Q: What is the target, and where does the binder sit?

A: It is a thioredoxin-like fold protein from Bacteroidota, possibly just one domain. The site combines a helical stretch with neighbouring loops, which a minibinder of 77 residues meets mainly through its third and fourth helices. All structures and effects on binding here are computational predictions, not measurements.

Q: The target sequence is: MIILTFLIIQCKQSREENNSISKNLSIKKNILEQQKKSIRGKKIKSLSDILEDSLKTSNKTIFLYNGFDCGTCIDVGYEISKKIDSLNKSKKVYIISTSANIGRDQLKNSYIDYVYNDEKDLIRKELKFIYTPVFLRLDIEGSIKNVFFPNYNRDFKAEENFILKCVSK

The binder starts as: MEEALRLFSELRRYLDEGRPEDVRRVHAEMVALYAEAARRGDRELMELLRIFVSYAASKAPGLFDVSELERAKRAAQ

Folding the sequences together gives this model.
């Protein structure tokens, strides 16, 4: 009786802990999926001002972050950007920071190409303050087709799937 | 963690009911919790709160200063 009661209590405690973790993950995923759906198909009007060339938007990938975002998530974003660039030079990622502190993250990640600055935070305002850091893959018309949130808690399968979409024709 | 979930539940209710003063109060409580999480390096709680504030700012951009979390993180460092 006592031994069985103890085992039942331990099993219940483990199940309740796992249910709480699963519920928290589900809430985060639901919010982020809602945000992806809310911006899919949109064009980013402010992007041409920031890149100073509207032709740069067609069939390109944008990595957007703020310097006060999760630092390790920013690092993952830079890692993914470098991998996309290395797999297809014509699909270079355009990296845009919404903070004045561009140099810190660029230096930390040894990123040698230009990083753009959205000083007035126009892109996030236009996209209803979507969560950052974020990747935005644009189709040939410059409309958002895929959205991906790099995270310190790596999902390498999801990362690979996104990278393949970015480098494909 | 449970406190962040409670605050988010309240925030959503006040947003749906159109209660802007209560939304601002709950947002301030979230900012305070975020600053505490930043001081102790609780990355998971910081992420959750940033996601919740992003959701709320998407729904009611005029009621939120998204830079408040940025300032709170800076002050806690």
């Amino acid at each position: 009786m006592i031994i069985l009661t103890f085992l039942i209590i331990q099993c219940k405690q483990s199940r309740e802990e796992n249910n709480s973790i699963s519920k928290n993950l589900s809430i985060k995923k639901n919010i982020l999926e809602q945000q992806k759906k809310s911006i899919r198909g949109k064009k980013i009007k402010s992007l041409s001002d920031i890149l100073e060339d509207s032709l740069k938007t067609s069939n390109k990938t944008i990595f957007l972050y703020n310097g006060f975002d999760c630092g390790t998530c920013i690092d993952v974003g830079y890692e993914i950007s470098k991998k996309i660039d290395s797999l297809n030079k014509s699909k270079k990622v355009y990296i845009i920071s919404t903070s004045a502190n561009i140099g810190r993250d660029q230096l930390k990640n040894s990123y040698i190409d230009y990083v753009y600055n959205d000083e007035k935070d126009l892109i996030r305002k236009e996209l209803k303050f979507i969560y950052t850091p974020v990747f935005l893959r644009l189709d040939i018309e410059g409309s958002i087709k895929n959205v991906f949130f790099p995270n310190y808690n790596r999902d390498f399968k999801a990362e690979e799937n996104f990278i393949l979409k970015c480098v494909s024709k | 963690m449970e406190e962040a979930l409670r605050l988010f539940s309240e925030l959503r209710r006040y947003l749906d009911e159109g209660r802007p003063e209560d939304v601002r109060r709950v947002h301030a409580e979230m900012v305070a919790l975020y600053a505490e999480a930043a001081r102790r390096g609780d990355r998971e709680l910081m992420e959750l709160l940033r996601i919740f504030v992003s959701y709320a700012a998407s729904k009611a951009p005029g009621l939120f200063d998204v830079s408040e979390l940025e300032r709170a993180k800076r002050a806690a460092q």

The first mutant swaps S58L and K73M into the binder. True or false: it binds about as well as the start?

A: False; predicted binding is far worse. Leu58 adds packing against target Gln35 and Ser38, but Met73 cannot make lysine's hydrogen bonds to the backbone of target Phe68 and Asp69. Those lost bonds may matter, though the swaps cannot be judged separately.

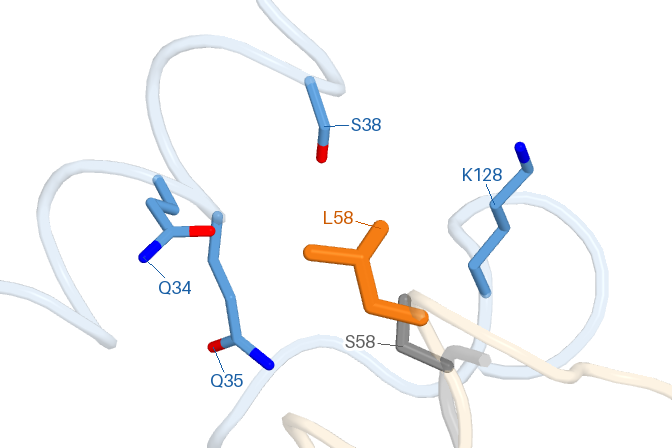
S58L beside target Gln35, Ser38 and Lys128, with the old side chain gray, the new one orange and target residues blue. Each close-up shows one of several predicted models, with close polar atoms joined by dashes; the description keeps to bonds found in a majority of the models.

Q: Is F52R worse at binding than the running best?

A: Yes, far worse in the prediction, with no reliable placement on the target. Phe52 rests on target Ile27 and Ile31, a greasy patch that probably suits a ring better than a charged arginine.

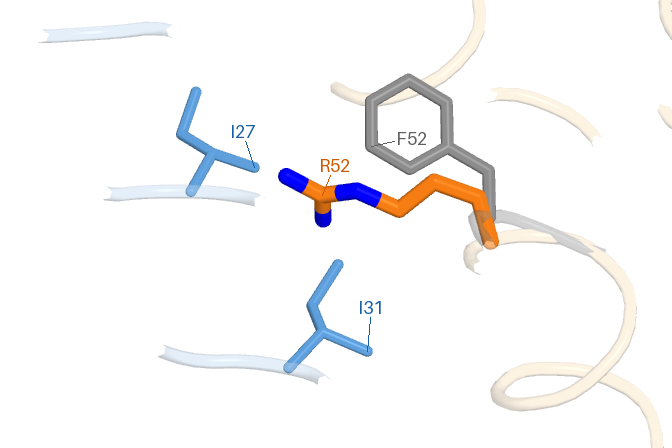
F52R laid onto the earlier design's pose, near target Ile27 and Ile31.

Q: Could R50F with S54F boost affinity?

A: No, predicted affinity drops sharply and the pose becomes uncertain. Arg50 forms a salt bridge with target Asp69 and hydrogen bonds to Tyr131 and the Thr132 backbone. Ser54 bonds to target Gln35 and the backbone of Phe129 and Tyr131. Phenylalanine side chains can supply none of these bonds.

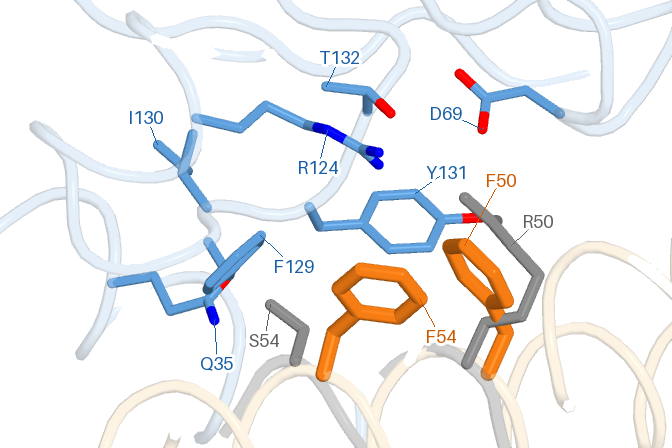
R50F and S54F among target Gln35, Asp69, Phe129, Tyr131 and Thr132.

Q: What do L5T and R50M do to binding?

A: They weaken it in the model. Thr5 gains a hydrogen bond to target Asn24, but Met50 only grazes target Tyr131, losing arginine's salt bridge and hydrogen bonds. That is the likelier cause, since methionine has length but no charge.

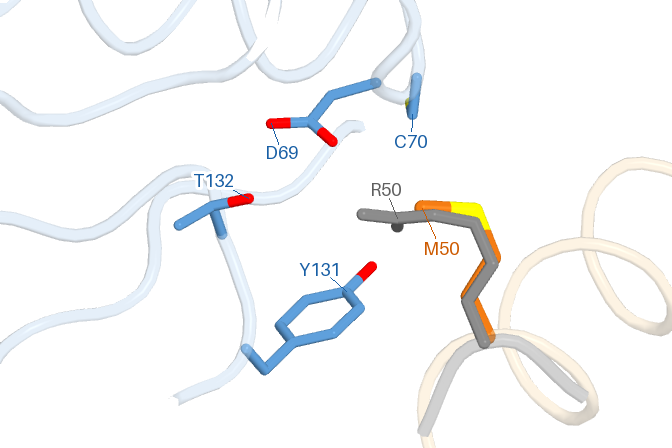
R50M near target Asp69, Tyr131 and Thr132.

Q: Take F52Y with S58D. True or false: this mutant and the running best bind about equally?

A: False; it is predicted to bind better and becomes the running best. Tyr52 keeps the ring on target Ile27 and Ile31, while its hydroxyl bonds to Asn24. Asp58 lies against target Lys128, as serine did. The added bond is a plausible reason, but neither swap is tested alone.

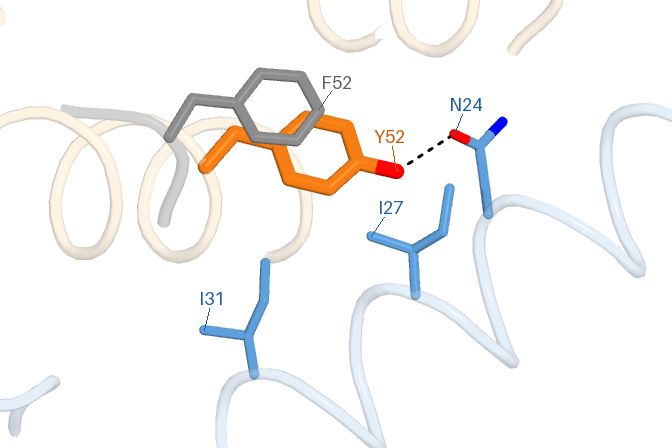
F52Y beside target Asn24, Ile27 and Ile31.

Q: Does D58Q bind worse than the running best?

A: No, the two are predicted to be comparable, so Asp58 stays. Glutamine adds hydrogen bonds to target Gln35 and the Lys128 backbone. However, binder Ala57 and Lys73 lose their packing on target Phe129 and Phe68, perhaps offsetting the gain.

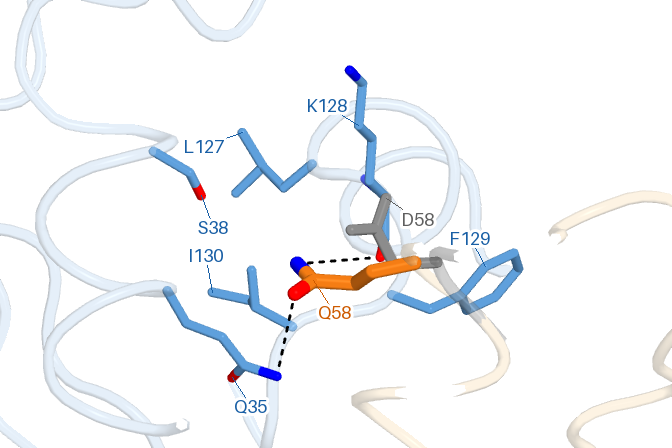
D58Q near target Gln35, Lys128 and Phe129.

Q: Could D58N boost affinity?

A: Yes, computed binding improves, and this is the new running best. Asn58 donates a hydrogen bond to the backbone of target Lys128, which a charged aspartate cannot. Binder Ser54 regains packing on target Tyr131, though Lys73 loses its packing on target Phe68. Glutamine reaches the same backbone without benefit, so the shorter amide may simply fit better.

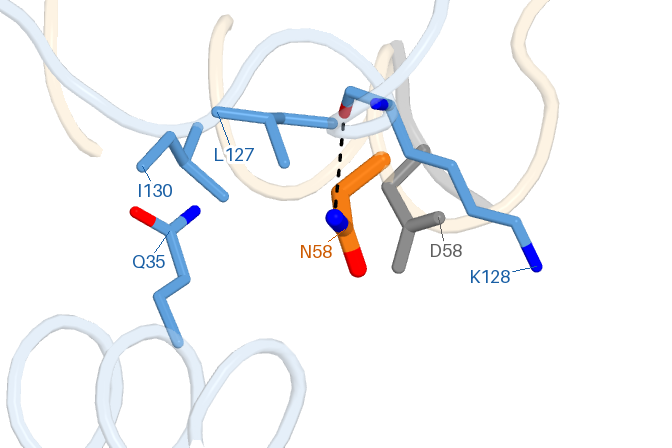
D58N near target Gln35, Leu127 and Lys128.

Q: What does L63A do to binding?

A: It greatly weakens predicted binding, although neither side chain at this loop position steadily touches the target. Binder Val66 leaves target Phe129, and binder Glu70 loses its bonds to target Asn66 and Arg124. Leu63 may hold the fourth helix in place from within the binder.

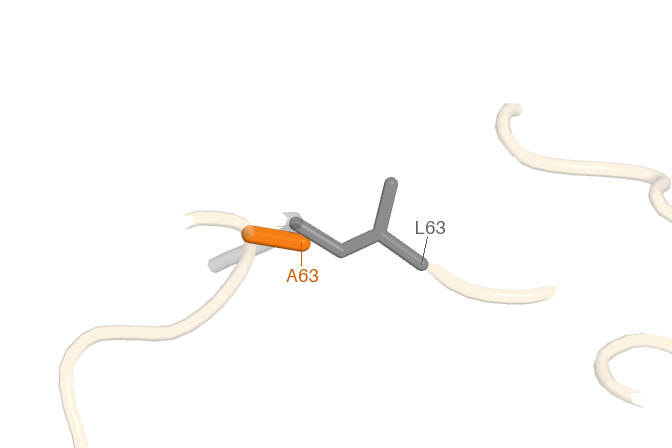
L63A, with no target residue close enough to be drawn.

Q: Consider V66I with S67R. True or false: binding stays about the same?

A: False; it is predicted to be worse. Ile66 packs on target Phe129 as valine did, and Arg67 merely brushes target Asp121, where serine had no lasting contact. Binder Ser54 loses its bonds to the backbone of target Phe129 and Tyr131, suggesting that the pair disturbs the fit along that loop.

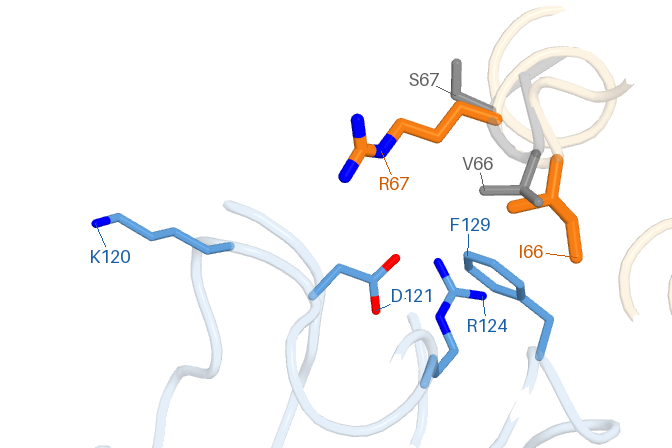
V66I and S67R near target Asp121, Arg124 and Phe129.

Q: With R12Q, S67R and E68D, is the mutant worse than the running best?

A: No, it is predicted to be better, and all three swaps carry forward. Here Arg67 forms a salt bridge with target Asp121 and bonds to the Thr98 backbone, despite the like charge of nearby Arg124. Binder positions 12 and 68 make no steady contact before or after. Binder Glu47 also shifts from target Lys28 and Asn151 to Cys70 and Tyr131. Since S67R also appears in the previous mutant, its value seems to depend on its company.

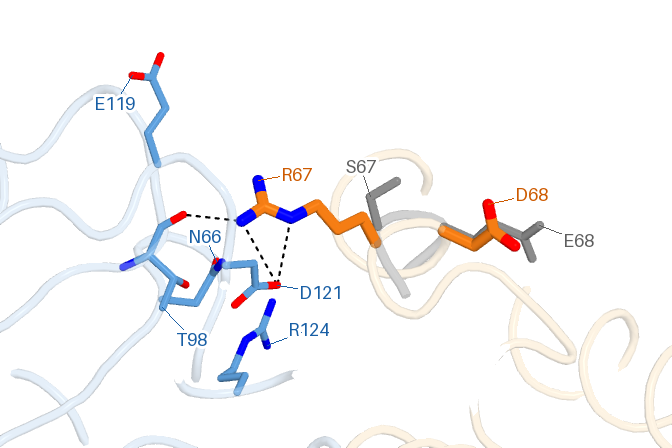
S67R and E68D near target Thr98, Asp121 and Arg124.

Q: Could I51W, R67Q and K73H together boost affinity?

A: No, modelled binding falls steeply. Trp51 keeps isoleucine's contacts with target Lys28, Ile31, Leu32 and Tyr131 and adds Phe149. But Gln67 loses the salt bridge, His73 loses lysine's hold on target Phe68 and Asp69, and binder Arg50 no longer bonds to target Thr132. The extra packing evidently does not compensate.

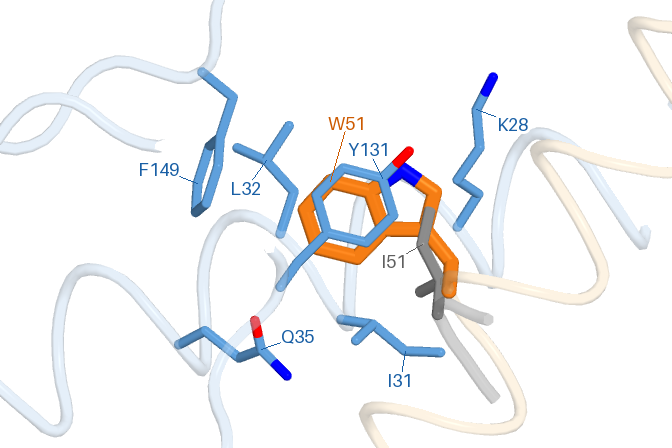
I51W among target Lys28, Ile31, Leu32, Tyr131 and Phe149.

Q: What do L5N, R43E and R67E do?

A: They weaken computed binding. Asn5 trades packing on target Ser20, Lys23 and Asn24 for a hydrogen bond to Asn24. Glu43 loses arginine's bond to target Thr72 and most of its contact with Tyr152. Glu67 pairs with target Arg124 but sits near the negative Asp121. Any of these could contribute.

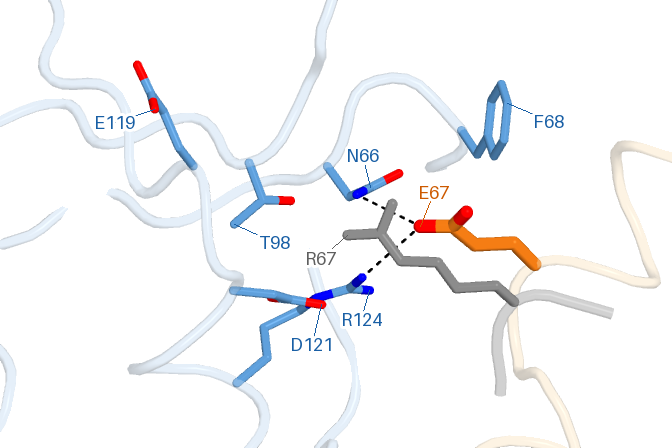
R67E near target Asn66, Phe68, Asp121 and Arg124.

Q: Take E44M, L48M and R67V. True or false: this mutant matches the running best?

A: False; it is expected to bind worse. Met44 gains packing on target Ile21, and Met48 lies on target Asn24 and Lys28 as leucine did. Short, nonpolar Val67 makes no steady contact, and binder Arg43 loses its bond to target Thr72. These polar losses may outweigh the new packing.

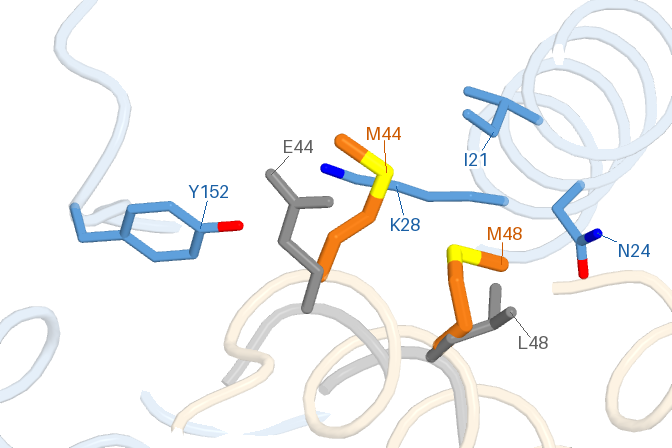
E44M and L48M near target Ile21, Asn24 and Lys28.

Q: Is L48W with R67E worse than the running best?

A: Yes, predicted binding is much worse. Trp48 packs on target Ile21 and Asn24, giving up leucine's contact with Lys28. Glu67 again pairs with target Arg124 near Asp121. The drop exceeds that of the earlier Glu67 mutant, hinting that tryptophan is too bulky here, though the accompanying swaps differ.

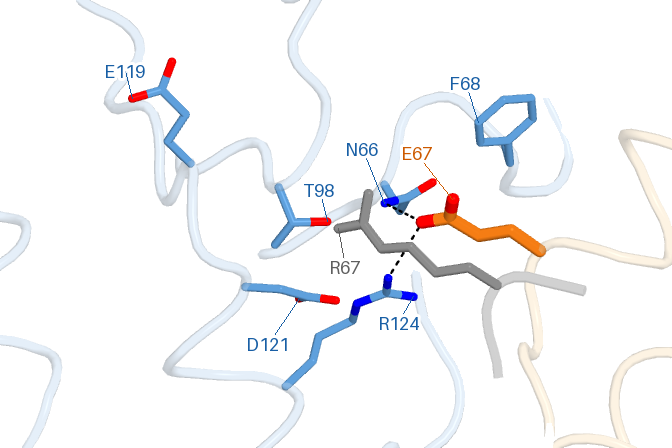
R67E beside target Phe68, Asp121 and Arg124.

Q: Could L5D with R67D boost affinity?

A: No, predicted binding stays level, and the running best stands. Asp5 gives up most of leucine's packing. Asp67 replaces arginine's contacts with packing on target Phe68 and a salt bridge to Arg124, without glutamate's close approach to Asp121. This mixed-charge patch seems able to accept either charge, given suitable geometry.

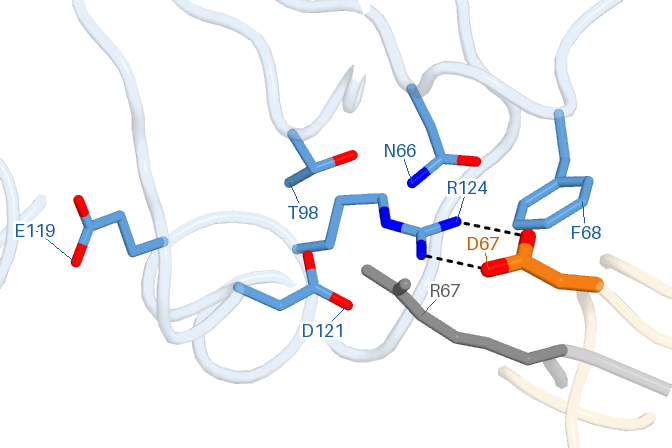
R67D near target Phe68, Asp121 and Arg124.

Q: What do E47S and R67K do to binding?

A: They sharply weaken it in the prediction. Ser47 loses glutamate's packing on target Cys70 and its bond to Tyr131, probably for lack of reach. Lys67 keeps the positive charge but finds no steady partner. Binder Arg50 also loses its bond to target Tyr131, and binder Glu70 its bond to target Asn66.

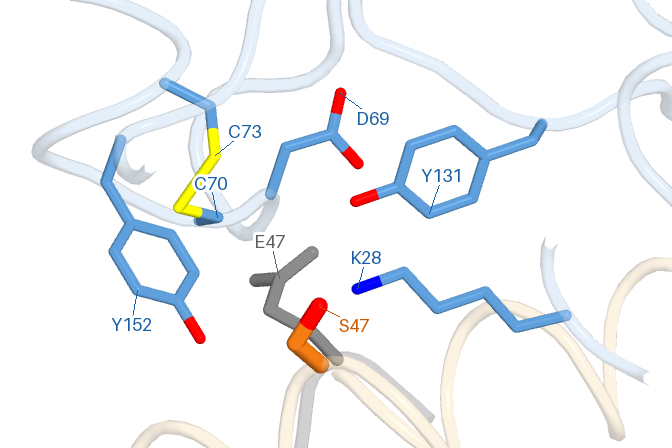
E47S near target Lys28, Cys70, Tyr131 and Tyr152.

Q: Which design is best overall?

A: The one carrying R12Q, F52Y, S58N, S67R and E68D. It is predicted to bind far better than the start, with a confidently modelled interface.

Its sequence is: MEEALRLFSELQRYLDEGRPEDVRRVHAEMVALYAEAARRGDRELMELLRIYVSYAANKAPGLFDVRDLERAKRAAQ

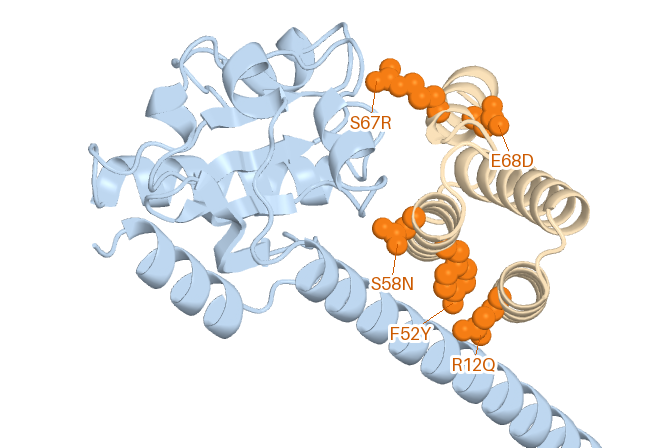
The final complex, with the target pale blue, the binder pale orange and side chains that differ from the start as orange spheres.

Q: What does this target want from a binder?

A: The predictions favor nonpolar cover for target Ile27, Ile31 and Leu32, supplied by binder Phe8, Ile51, Tyr52 and Tyr55, with the Tyr52 hydroxyl reaching target Asn24. Binder Ala57 and Val66 cover target Phe129.

On the target's loops, they favor well-placed polar groups, often bonding to backbone. In the binder, that means arginine at 50, small serine at 54, asparagine at 58 and lysine at 73, with glutamates at 47 and 70. Position 67 does best with a side chain that can pair with target Asp121 or Arg124: arginine, or aspartate alongside L5D.

They disfavor arginine at binder position 52 and trimming Leu63, despite its lack of direct contact. Less certainly, because those swaps come in groups, they disfavor tryptophan at 48 or 51 and nonpolar replacements at 50, 54 or 73.